User: The target is ribose-phosphate pyrophosphokinase 1 (prs1) from Archaeoglobus fulgidus.

Target sequence: MVILVGGTNGLMALKVAKISGLPLCYSHVDRYPDGEKYFRFASNIDGEDVVIFNSMHPNPDEIIFETLLIAETAYSNGARSVTCVFPYFAYARSLDTVKGEALPIKTVVKVLKAAGVKKIITVDFHLQENVFGVEHVDLTGMEKLAEYCLEEFSDSFTVLAPDEKAAFWAEKFAAKANCDVVALRKIRIDAENVIIDDLRTGVEGDVVIVDDIVSTGGTVCQAARIAKRAGARRVFVACTHAILARDAMMRILESGIEDIVSTDTILSPVSHVSVADVIASALS

Starting minibinder: SPEKIEELLQLIEKLIDRIEKLAEKIKGDPRELNMEIYELAEAIYRLFDELFKLGNADIAEEALQLAEAIMDLLTEIFQLAEQGSPEKLRDKIKRLAELIQTLADKLEQLS

All structures and binding effects discussed here are computed predictions, not measurements.

What does Ala57Ser do to the binder?

Advisor: It leaves the score essentially unchanged. Ala57, early in the binder's third helix, rests against target Tyr26, and serine does the same. Its hydroxyl finds no hydrogen-bond partner on the target, so the added polarity appears to offer little. The starting design remains the reference.

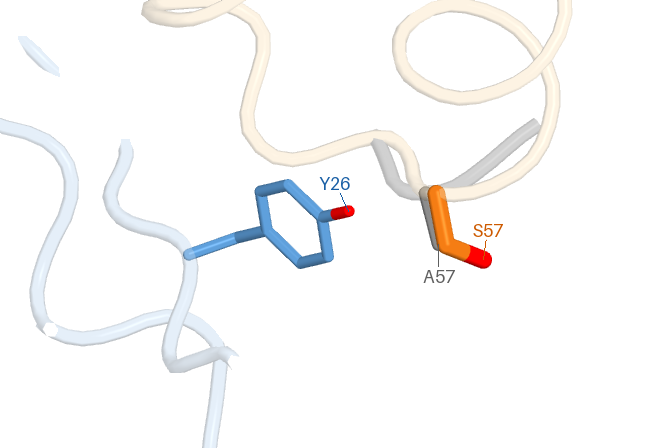
Ala57Ser beside target Tyr26, with the old side chain in gray, the new one in orange and the target in blue. These views use one predicted model apiece and draw its polar contacts as dashes; some don't hold up in repeat predictions, and the text doesn't count them.

User: And Ala57Val?

Advisor: This variant also ties with the reference. Valine keeps the contact with target Tyr26, while binder Ala60 replaces Leu64 against target Leu14. Extra nonpolar bulk alone seems to add nothing here, so the mutation is not kept.

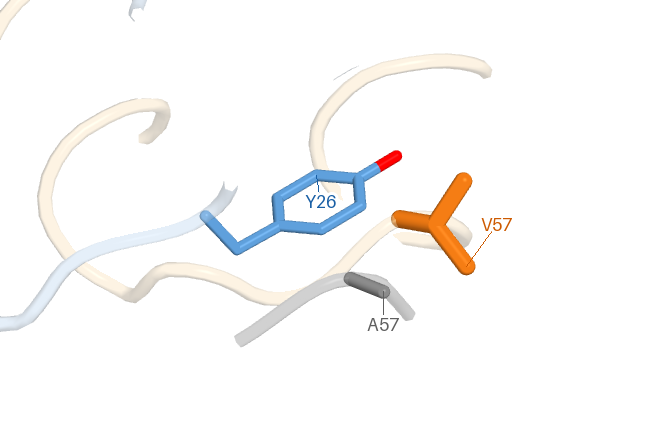
Ala57Val next to target Tyr26.

User: How does Phe78Ile fare?

Advisor: It is about as likely to bind as the reference, by the model. From the third helix, Phe78 reaches target Met249, Pro269 and Val270, whereas the smaller isoleucine reaches only Pro269. The patch apparently tolerates a nonaromatic hydrophobic residue, but without a gain, phenylalanine stays.

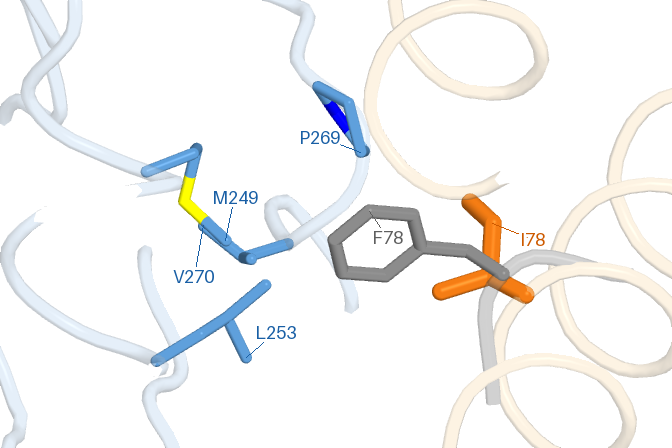
Phe78Ile with target Met249, Leu253, Pro269 and Val270.

User: What about Ala57Pro?

Advisor: It is predicted to stabilize the complex and becomes the reference. Proline lies against target Tyr26 as alanine does, and binder Tyr45 loses its hydrogen bond to the backbone of target Ser268, so the contacts do not explain the gain. Proline often suits the first turn of a helix, and its restricted backbone may help set the shape of this segment.

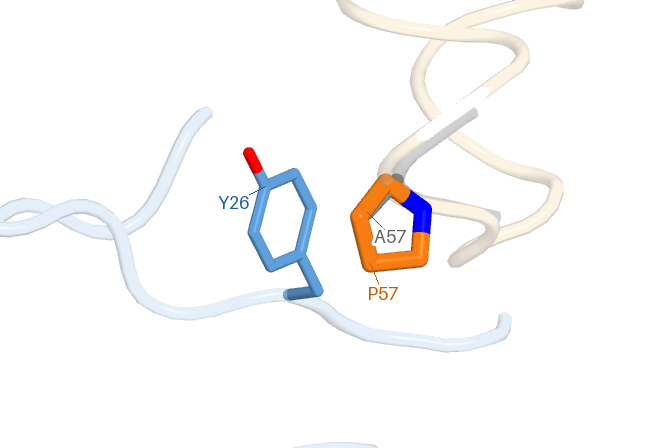
Ala57Pro beside target Tyr26.

User: What happens with Gly55Lys?

Advisor: The variant is far less likely to bind, by the model, and is dropped. Gly55, in the loop between the second and third helices, forms a hydrogen bond with target Ser27, backbone to backbone. With lysine, the binder cannot be placed reliably, so the new contacts are unknown. The loop may need glycine's small size or the unusual backbone angles it allows.

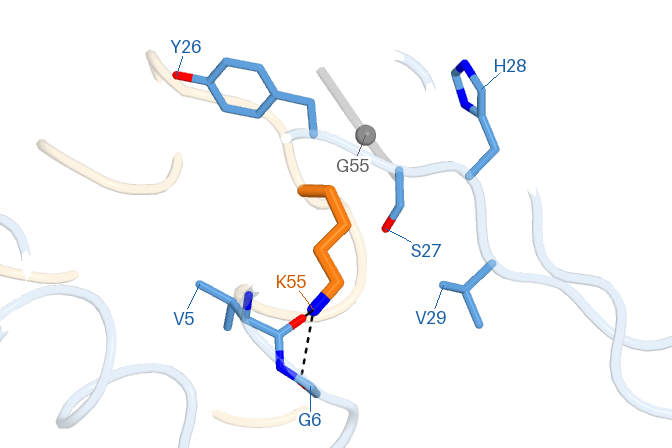
Gly55Lys with target Val5, Gly6, Tyr26, Ser27, His28 and Val29.

User: How does Asn34Phe compare?

Advisor: It is level with the reference by the score and is not adopted. Asn34, in the second helix, touches target Leu253, and phenylalanine extends that contact to Met249 and Met250. Other interactions come and go, with binder Asp49 losing its hydrogen bond to target Gly10. The ring matches this nonpolar patch chemically, but accommodating it may cancel the benefit.

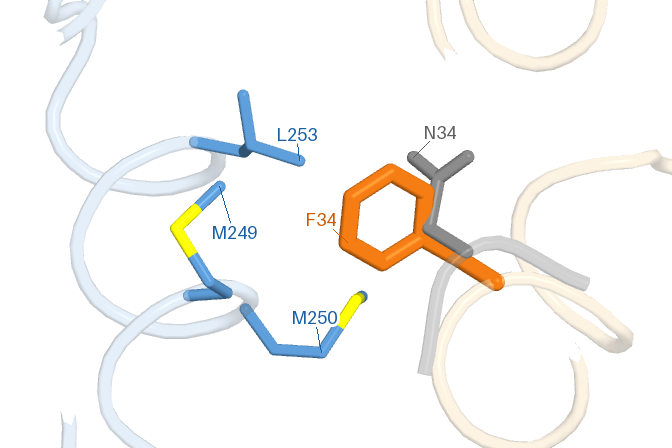
Asn34Phe with target Met249, Met250 and Leu253.

User: And Asn34Leu?

Advisor: Leucine is superior by the score and joins Pro57 in the reference. The contact moves from target Leu253 to Met250, and binder Tyr45 regains its hydrogen bond to target Ser268. Leucine plausibly suits a methionine neighbor better than a polar amide does, while fitting more easily than an aromatic ring.

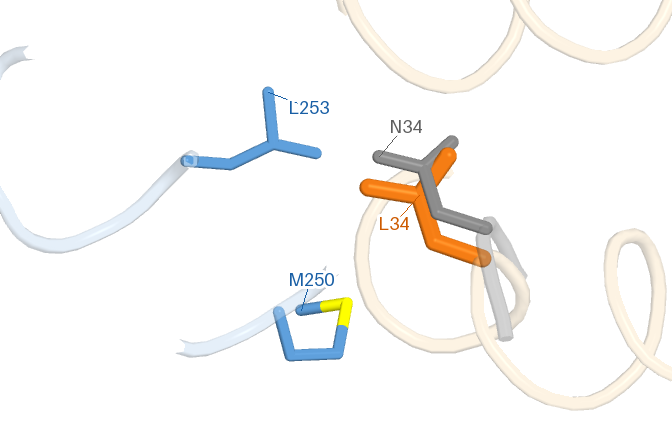
Asn34Leu with target Met250 and Leu253.

User: What is the effect of Asp49Gln?

Advisor: Predicted stability hardly moves. Asp49, on the second helix, sits against target Thr8 and hydrogen-bonds to the backbone of Asn9 and Gly10, a natural role for a carboxylate near the start of a target helix. Glutamine bonds to the Thr8 backbone instead, and binder Glu39 gains a salt bridge to target Arg246. These exchanges may balance out, and the reference keeps aspartate.

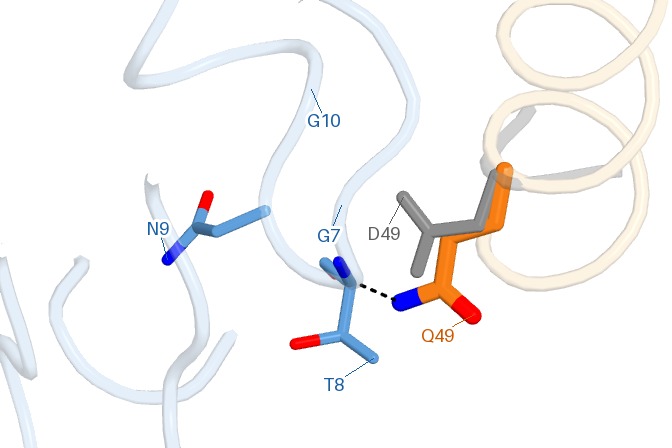
Asp49Gln with target Gly7, Thr8, Asn9 and Gly10.

User: What does Gly55Arg do?

Advisor: It is predicted to destabilize the complex greatly, so glycine stays. Arginine hydrogen-bonds to target Ser27 and the backbone of Val5 and Gly6, and leans on Ser27 and Val29. However, the bond between the loop's backbone and that of Ser27 disappears. Binder Lys53 also loses its packing against target Gly7 and Val29, and binder Asp49 its bond to Gly10. Making room for a long side chain seems to disturb the surrounding fit.

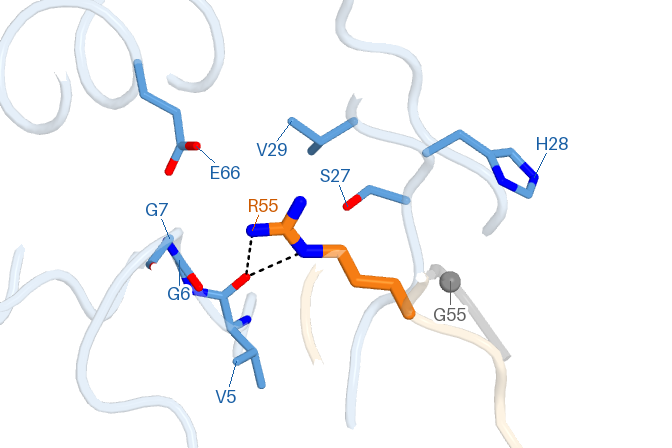
Gly55Arg with target residues including Val5, Gly6, Ser27 and Val29.

User: How about Ala63Leu?

Advisor: The score shows no real difference, and the reference stands. Ala63, in the third helix, has no consistent contact with the target, and leucine only grazes target Leu14. Meanwhile, binder Leu64 loses its own contact with Leu14, so the extra bulk appears merely to redistribute the packing.

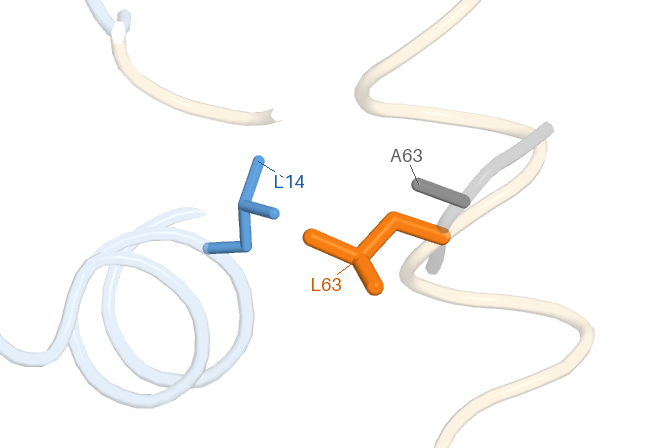
Ala63Leu near target Leu14.

User: And Ala63Val?

Advisor: This variant is slightly superior by the score and becomes the reference. Like alanine, valine makes no lasting contact with the target. Binder Lys4 gains a salt bridge to target Asp30, but that also appears with leucine at position 63, which brings no benefit. The contacts leave this small gain unexplained.

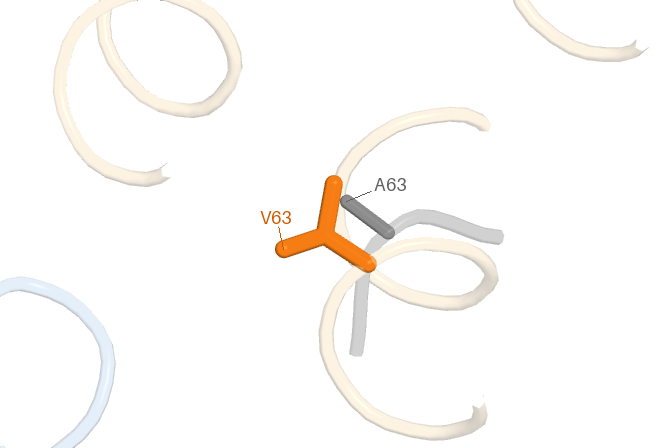
Ala63Val, with no target residue near enough to be drawn.

User: What comes of Phe52Leu/Glu82Arg?

Advisor: Together they make the design more likely to bind, by the model, and both enter the reference. In the second helix, Leu52 preserves phenylalanine's contacts with target Val5, Gly10 and Leu14 but gives up Leu11.

In the third helix, Arg82 touches target Leu253 as glutamate does, and adds a hydrogen bond to the Glu258 backbone and a salt bridge with Asp259. Binder Arg31 also gains salt bridges to target Asp247 and Glu254. Positive charge plausibly suits this acidic region, especially as the starting design places Glu82 near the like-charged Asp259. Neither mutation is assessed alone, however, so the credit belongs to the pair.

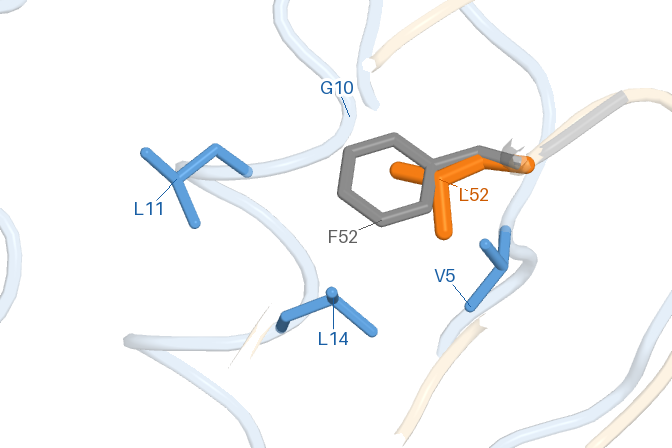
Phe52Leu with target Val5, Gly10, Leu11 and Leu14.

User: Where does Gly55Tyr rank?

Advisor: It is inferior by the score and is set aside. Tyrosine lies against target Val5, Tyr26, Ser27 and Val29 and hydrogen-bonds to the Val5 backbone. As with arginine, the main-chain bond to Ser27 is lost, and here binder Leu52 also loses touch with Val5. The added contacts apparently cannot replace the close approach that glycine permits.

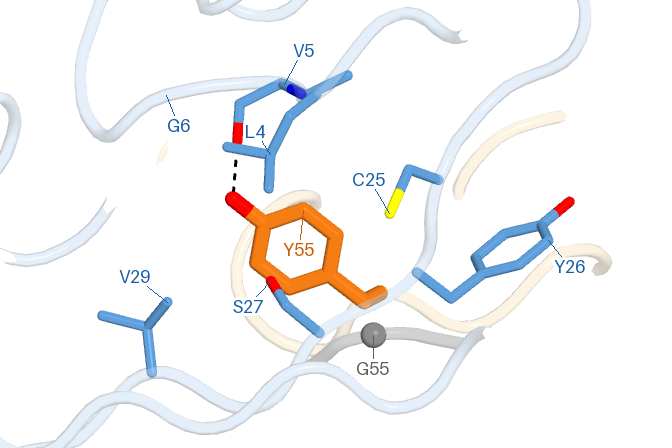
Gly55Tyr with target residues including Val5, Tyr26, Ser27 and Val29.

User: What about Met35Val?

Advisor: It is predicted to be neutral, so methionine is retained. Either side chain reaches target Met250 from the second helix, which suggests that this contact does not require methionine's length.

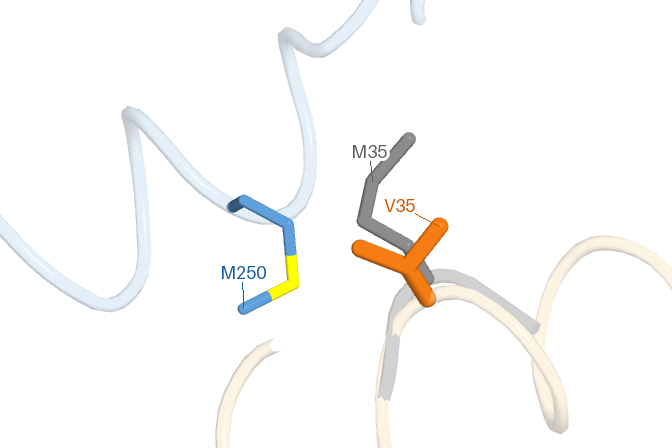
Met35Val beside target Met250.

User: Which design is best overall?

Advisor: The one carrying Asn34Leu/Phe52Leu/Ala57Pro/Ala63Val/Glu82Arg. It is far superior to the starting design by the score, and its interface is predicted with confidence.

Final sequence: SPEKIEELLQLIEKLIDRIEKLAEKIKGDPRELLMEIYELAEAIYRLFDELLKLGNPDIAEEVLQLAEAIMDLLTEIFQLARQGSPEKLRDKIKRLAELIQTLADKLEQLS

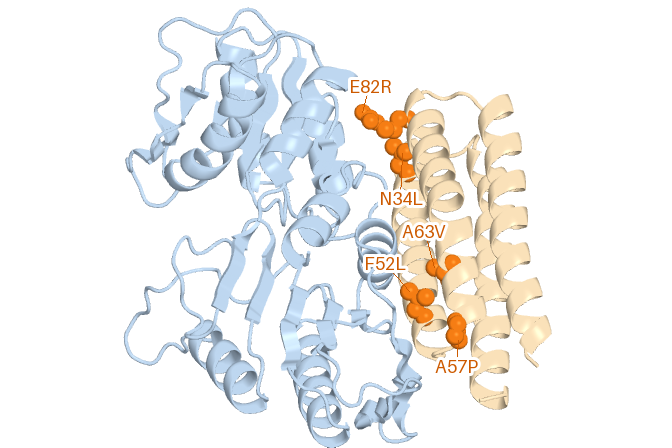
The whole final complex, with the target in pale blue, the binder in pale orange and the side chains that differ from the start as orange spheres.

User: What does this target want from a binder?

Advisor: The predictions favor nonpolar cover over two regions. Binder Leu34, Met35, Tyr38, Ala41, Tyr45 and Phe78 span the surface around target Met249, Met250, Leu267 and Pro269, while binder Leu52, Leu64 and Ala67 meet the patch formed by target Val5, Leu11 and Leu14. Leucine is preferred at position 34, and smaller hydrophobic residues are tolerated at 35 and 78.

They also favor complementary polar groups around these regions. Binder Arg31 and Arg82 face target Asp247, Glu254 and Asp259, so acidic side chains there are probably best avoided, although the evidence for Arg82 comes from a double mutation. Position 49 accepts aspartate or glutamine, either of which hydrogen-bonds to the target backbone.

In the third helix, the model prefers proline at 57, against target Tyr26, and slightly prefers valine at 63. Its clearest preference is for glycine at 55, where the binder's backbone pairs with target Ser27. Avoid large side chains there, since each one tried is predicted to weaken binding, even when it makes new contacts.